# Design review: a nanobody against structural protein P5

The target is structural protein P5 from Photobacterium, possibly a single domain of it.

Target sequence: MNKNDAPRGIRNNNPLNIEFSTRNNWRGQVGSDGRFCIFQDDKFGFRAAARVLRSYQKRGINTIQSIVHTFAPSHENDSDHYANMVAKWSGYDKNKMLDVRNDDVAAKVIKAMARMEVGHKYTIGEVMEGVKLA

Starting nanobody, numbered sequentially along the chain: EVQLQASGGGLVQAGGSLRLSCAASRSLSSFRYMGWYRQAPGKQRELVASIISNGSLNYPDSVKGRFAISRDNAENTVYLQMNSLKPEDTAVYYCNTLDLANAEFWGQGTQVTVSS

Modelled complex:
């Protein structure tokens, strides 16, 4: 599959589909597609995701359930399925309180979220390259 | 641009109640997170209540059972009902939101003073 046929997040080097705002200036952001950020490289998309999750933790949003319902608010059934899959793929219970300041924890959660967002199974190493820059 | 207008503060005796309002310039559906924070002189700003899009609520132990956050989508307004107020609740109260891009917005504060 060439890049033009790939999911939006893959084409944008934005595996978590971080939405664009002029109030945010993400490291490695090179533009937007009108709604979502475009990054120079996937690692910067993972970095942005790690910083988003850490911002959530400061607000008491620190379980997979609460993280997913904040990050991907949609019809309740869709967000519930998203959270269930992230719990399954990350290996963490959906309601366990997590510390995403820990790079390993953040990377496992973000890897699972990226799989939901773009349908691609990134390696933990690819994800970690971005997380440790956050 | 998002504007948040917090109101409803005032002077109240210990044991009393107040209801704070935060009127948003945009539909509440445009926010991932809405929260109330407070800051007393010389102290750090702290969370007192939050609500996310699925209706899930969060409260620190210091206010749990006494404070309640709610929202009115028709009025684009978030509320904080404060009951059983204590002098320790005296602070400037601020509302806070995250939009769909996770950009943060703060309202102007409203003073709450609880006399003993």
């Amino acid at each position: 599959m060439n890049k033009n046929d790939a999911p939006r997040g893959i084409r944008n080097n934005n595996p978590l589909n971080i939405e664009f705002s002029t109030r945010n200036n993400w490291r490695g952001q090179v533009g937007s597609d009108g709604r979502f950020c475009i990054f120079q490289d996937d690692k910067f998309g993972f970095r942005a995701a790690a910083r988003v999750l850490r911002s959530y933790q400061k607000r008491g949003i620190n379980t997979i359930q609460s993280i997913v319902h904040t990050f991907a608010p949609s019809h309740e059934n869709d967000s519930d399925h998203y959270a269930n899959m992230v719990a399954k793929w990350s290996g963490y219970d959906k309601n366990k309180m997590l510390d995403v300041r820990n790079d390993d924890v953040a990377a496992k959660v973000i890897k699972a979220m990226a799989r939901m967002e773009v349908g691609h199974k990134y390696t933990i190493g690819e994800v970690m390259e971005g997380v440790k820059l956050a | 641009e998002v504007q948040l207008q917090a109101s409803g503060g005032g002077l109240v005796q210990a044991g009393g109640s107040l209801r704070l309002s935060c009127a948003a310039s945009r539909s509440l559906s445009s926010f991932r997170y809405m929260g109330w924070y407070r800051q007393a002189p010389g102290k750090q700003r702290e969370l007192v209540a939050s609500i996310i899009s699925n209706g899930s609520l969060n409260y620190p132990d210091s206010v749990k059972g006494r404070f309640a956050i709610s929202r009115d989508n028709a009025e684009n307004t978030v509320y904080l009902q404060m009951n059983s107020l204590k002098p320790e609740d005296t602070a400037v109260y601020y509302c806070n939101t995250l939009d769909l891009a996770n950009a943060e917005f703060w309202g102007q504060g409203t003073q709450v003073t609880v006399s003993s």

All structures and binding outcomes here are computed, and none has been checked by experiment.

## CDR contacts around target Y56, R59 and H69

The first design combines N54S in CDR2, where the asparagine rests against target H69, with N102H in CDR3, where it touches target V52 and hydrogen-bonds to Y56. Predicted binding is about the same, so the starting nanobody remains the parent sequence, the one on which further replacements are made. Both new residues keep the old contacts, and H102 also reaches target F71. The replacements may each be neutral, or may offset one another.

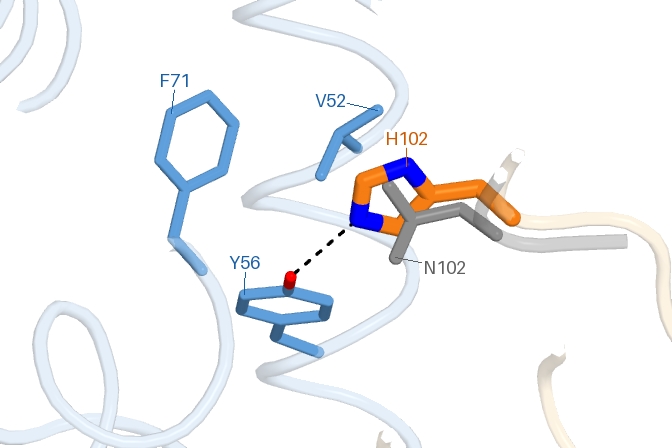
N102H beside target V52, Y56 and F71, with the old side chain gray, the new one orange and target residues blue. Dashes in these pictures mark polar contacts in a single prediction; the text goes by what most predictions agree on, which may be fewer bonds.

Y33R replaces a CDR1 ring that lies against target R59 and I61. The modelled interface deteriorates sharply, and the parent sequence stays. No reliable pose emerges, but a positive charge would plausibly repel R59 and suit the nonpolar I61 poorly.

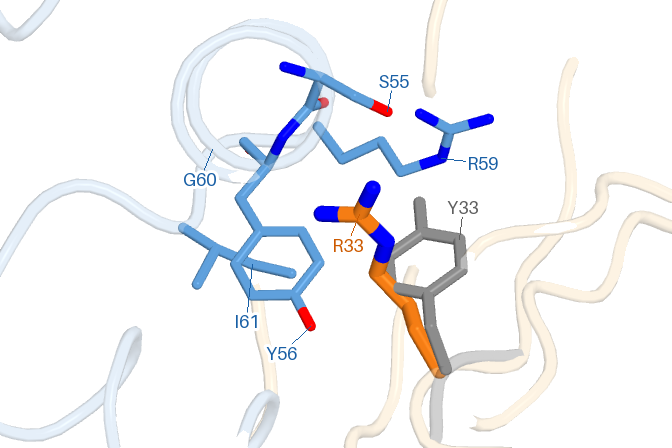
Y33R laid onto the parent's pose, with target S55, Y56, R59, G60 and I61.

N96S shortens a CDR3 residue that only grazes target R59. The design comes out level in the prediction and is not adopted. Serine's contact is just as marginal, which probably explains the tolerance.

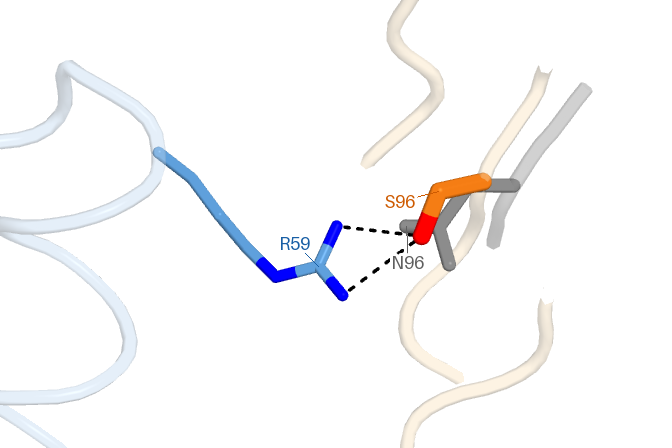
N96S beside target R59.

L98Q changes a CDR3 leucine nestled against target Y56 and R59. Predicted binding is far weaker, and leucine stays. The pose is uncertain, but a polar amide likely makes a poor partner for the tyrosine ring and the hydrocarbon stem of the arginine.

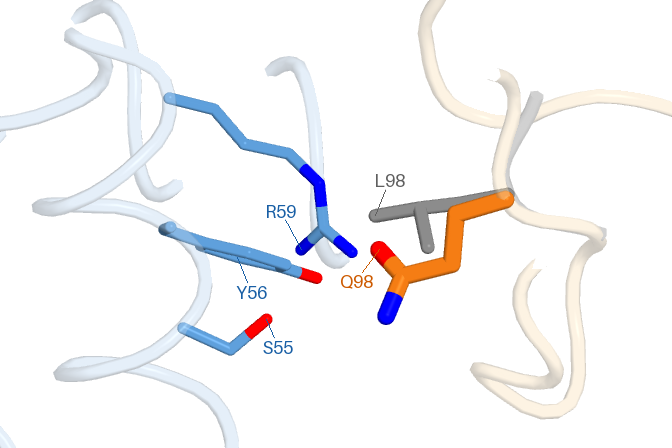
L98Q with target S55, Y56 and R59.

E104Y replaces the CDR3 glutamate that forms a salt bridge with target R59 and, through its backbone, a hydrogen bond to target R23. This design falls far behind in the prediction and is dropped. Its contacts cannot be assigned with confidence; losing the charge pair while adding bulk is a plausible cause.

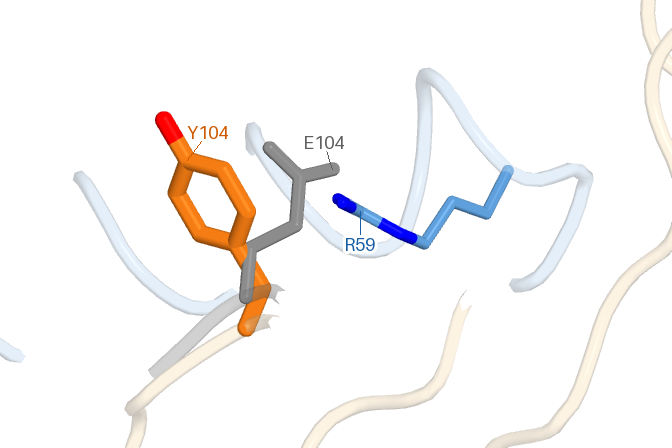
E104Y laid onto the parent's pose, beside target R59.

## CDR2 and the edges of the site

The next design pairs S53N, at a CDR2 serine hydrogen-bonded to the backbone of target H69, with A103G, at a CDR3 alanine touching target R23. Predicted binding weakens, and neither is kept. N53 now leans on target P73, while G103 merely brushes target N24. Lost packing or a more flexible CDR3 could be responsible, though the two effects cannot be separated.

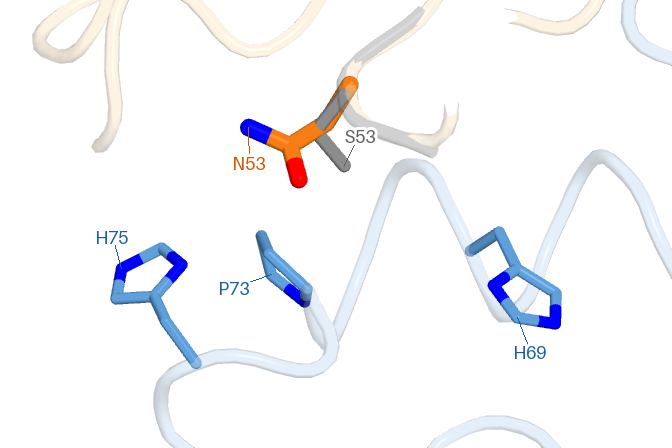
S53N with target H69, P73 and H75.

N58Q lengthens a CDR2 residue that scarcely reaches target R59 and G60. The modelled interface is about as good as before, and the parent sequence stands. Glutamine adds a hydrogen bond to the R59 backbone, perhaps worth little more than the bond to water it would displace.

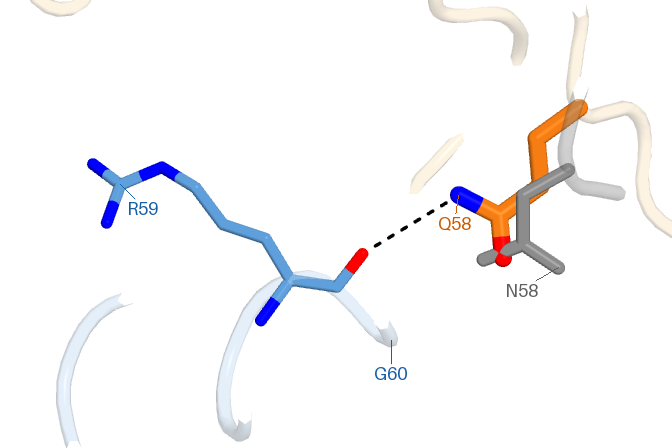
N58Q with target R59 and G60.

S53T adds a methyl group to the serine that bonds to the backbone of target H69. Predicted binding holds steady, and serine is retained. Threonine trades that bond for contact with target P73, suggesting that the bond is dispensable.

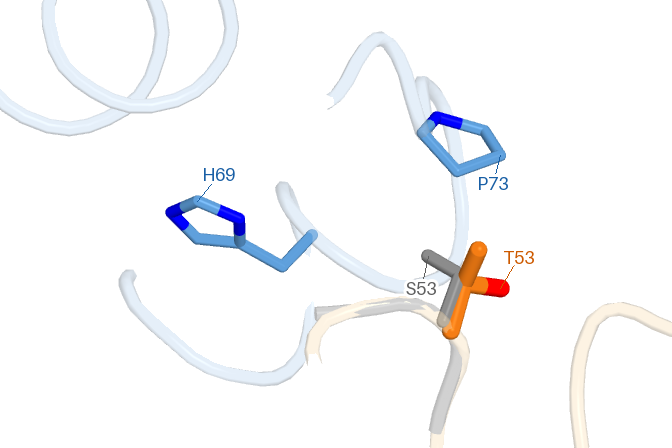
S53T with target H69 and P73.

## The charged target residues R59 and E19

E104Q removes the charge from the binder's salt-bridge partner for target R59 while preserving its shape. The design comes out behind in the prediction and is set aside. Glutamine still touches and hydrogen-bonds to R59, but the salt bridge and the backbone bond to target R23 are gone. The charge itself appears to matter.

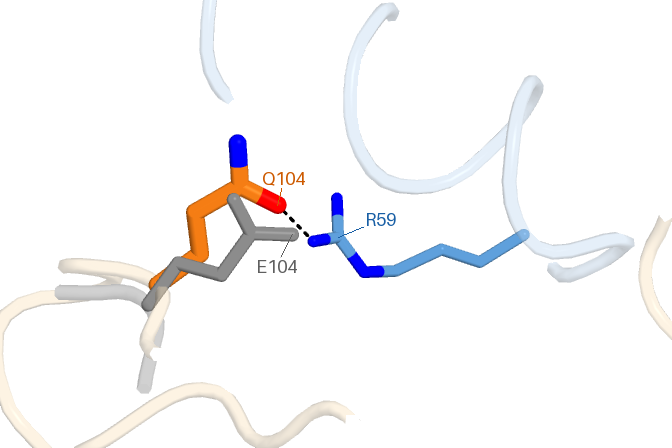
E104Q beside target R59.

Y33Q puts a neutral amide in place of the ring lying against target R59 and I61. Predicted binding is much weaker, with no dependable pose, so the parent sequence is unchanged. Since both glutamine and arginine fare badly here, loss of the ring is a better common explanation than charge repulsion.

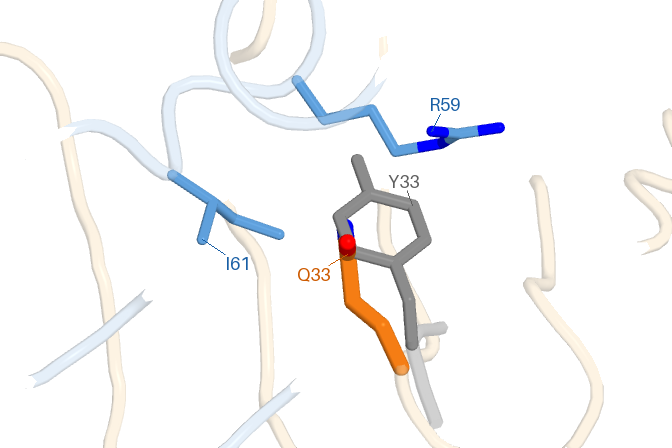
Y33Q with target R59 and I61.

A101R enlarges a CDR3 alanine that sits against target E19 and S21, its backbone hydrogen-bonded to target N24. The modelled interface deteriorates, and alanine stays. Arginine keeps the packing but loses the N24 bond. Binder R32 also gives up its salt bridge to target E19, though it gains contact with target T70, and binder N102 loses its packing against target Y56. The long cation seems to disturb its neighbours without forming a salt bridge of its own.

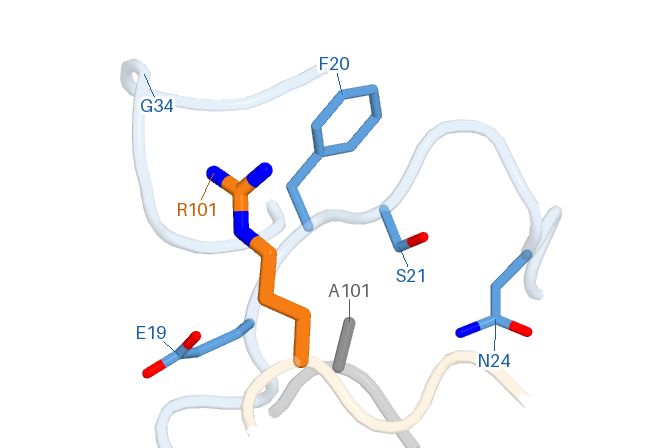
A101R among target E19, F20, S21, N24 and G34.

N54L and E104W together replace the asparagine touching target H69 and the glutamate paired with target R59. The design lands far behind in the prediction, lacks a trustworthy pose and is discarded. The other replacements of binder E104 make the lost salt bridge the likely cause, although N54L may contribute.

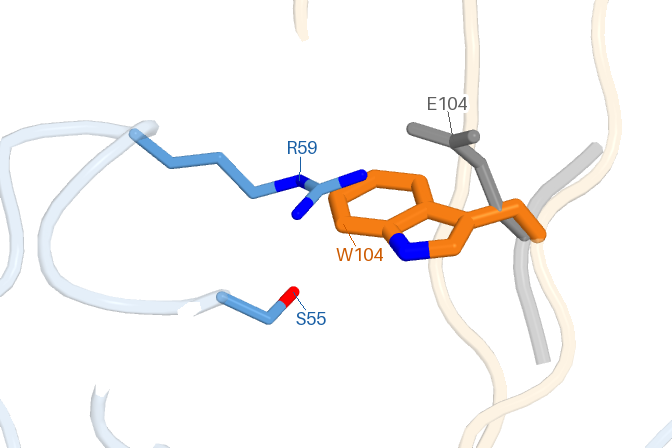
E104W laid onto the parent's pose, with target S55 and R59.

## Packing surfaces across the CDRs

Y33F removes the hydroxyl from the ring against target R59 and I61, while N102H replaces the asparagine at target V52 and Y56. The modelled interface improves, and this design becomes the parent sequence. F33 keeps both contacts, so the hydroxyl seems unnecessary. H102 preserves the packing and the hydrogen bond to target Y56, and adds target F71. Either a less polar ring or the extra contact could help; neither replacement is tested alone.

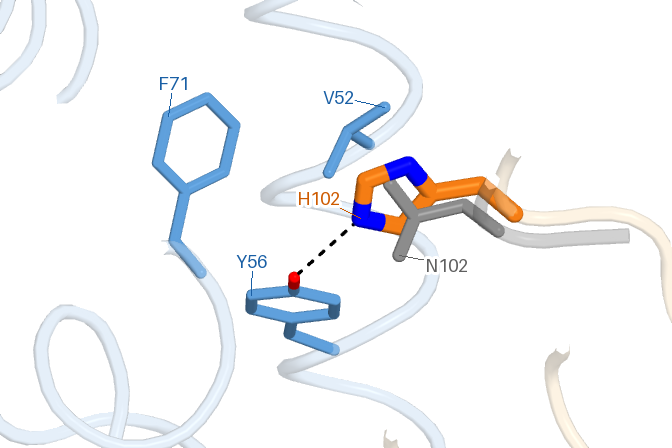
N102H with target V52, Y56 and F71.

A103V places a branched side chain where the CDR3 alanine meets target R23. Predicted binding is stronger, and valine joins the parent sequence. Its partner is still R23, so it probably covers more of that arginine's hydrocarbon stem.

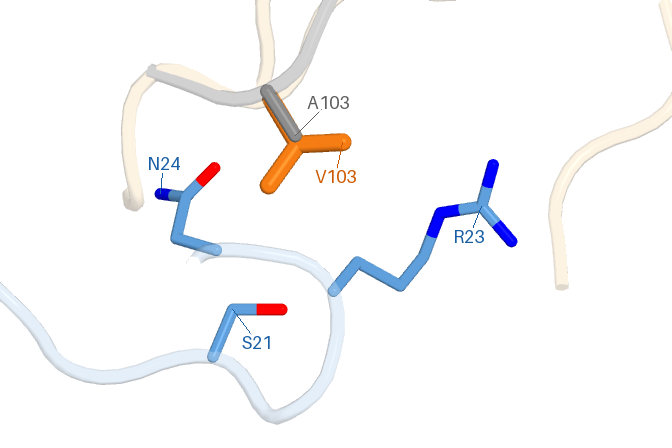
A103V with target S21, R23 and N24.

L57T alters a CDR2 residue with no consistent target contact. The design comes out ahead in the prediction and is carried forward. Threonine makes no steady contact either, but binder I52 regains a contact with target H69 that the starting design also has. A subtle shift of the loop is possible, though the contacts do not establish the reason.

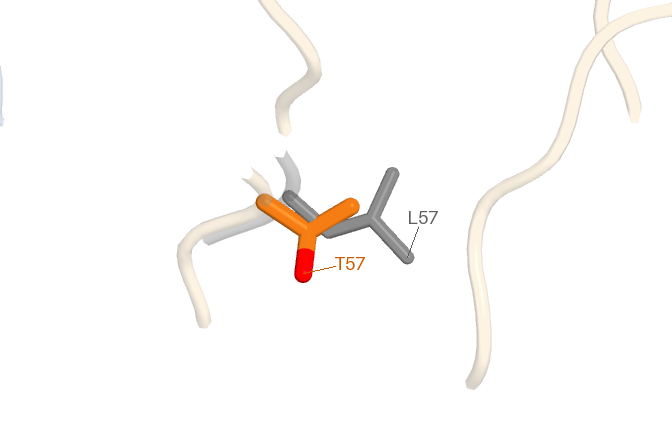
L57T, with no target residue close enough to be drawn.

F33Y restores the hydroxyl beside target R59 and I61, and N54S shortens an asparagine that now both touches and hydrogen-bonds to target H69. The modelled interface deteriorates, so the parent sequence keeps F33 and N54. Both new residues retain their packing, but the H69 hydrogen bond disappears, as does a contact between binder framework residue L47 and target R59. Either replacement could account for the decline.

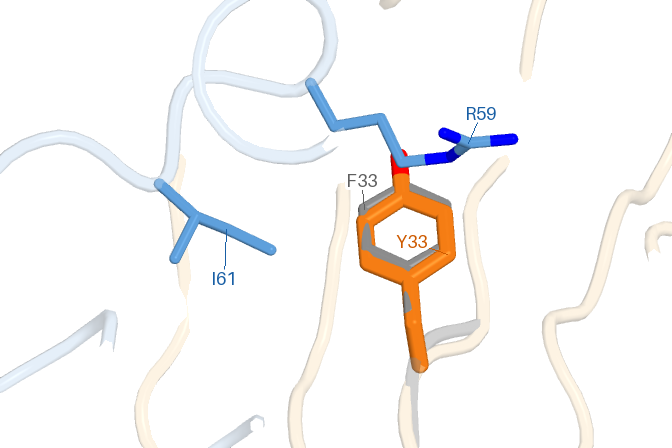
F33Y with target R59 and I61.

L98F puts an aromatic ring where leucine fits against target Y56 and R59. Predicted binding is weaker, and leucine is kept. Phenylalanine holds both contacts and adds target T70, but binder N96 loses the hydrogen bond to R59 that it makes in the parent. Together with L98Q, this suggests that the site selects for shape as well as nonpolar character.

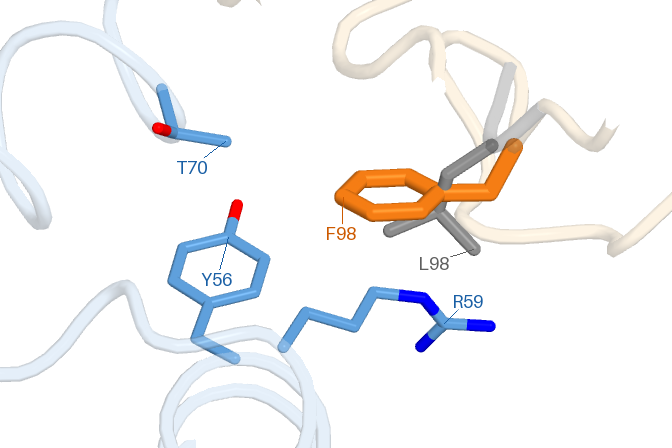
L98F with target Y56, R59 and T70.

## The whole interface

The best design carries Y33F, L57T, N102H and A103V. It comes out far ahead of the starting nanobody in the prediction, and its interface is modelled with confidence.

Final sequence: EVQLQASGGGLVQAGGSLRLSCAASRSLSSFRFMGWYRQAPGKQRELVASIISNGSTNYPDSVKGRFAISRDNAENTVYLQMNSLKPEDTAVYYCNTLDLAHVEFWGQGTQVTVSS

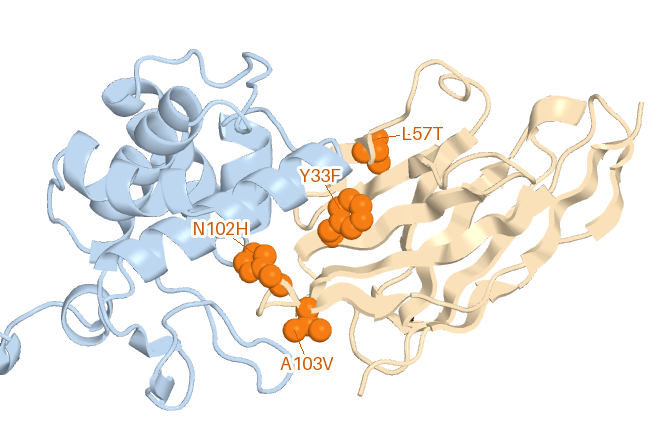
The final complex, with the target pale blue, the binder pale orange and the side chains that differ from the start as orange spheres.

The predictions favor a binder that surrounds target R59 and its neighbours Y56 and I61. That means an aromatic ring at binder position 33, leucine at 98 and a negatively charged glutamate at 104, with binder L47 and N96 adding further contacts to R59.

Elsewhere in CDR3, they favor a small residue at 101 and valine at 103, which joins binder E1 and F105 around target R23. Histidine at 102, against target V52, Y56 and F71, is favored in combination with binder F33. Binder R32 pairs with target E19 and bonds to the backbone of target T70 and F71, though it is never varied. In CDR2, the preferred design holds I52 and N54 against target H69 and has threonine at 57, while modest replacements at 53 and 58, like serine at 96 in CDR3, make little predicted difference.

The predictions argue against flexible polar side chains at binder position 33, a polar or bulkier residue at 98, arginine at 101 and loss of the charge at 104. An added contact is not expected to help much if it costs an existing salt bridge or hydrogen bond to target E19 or R59.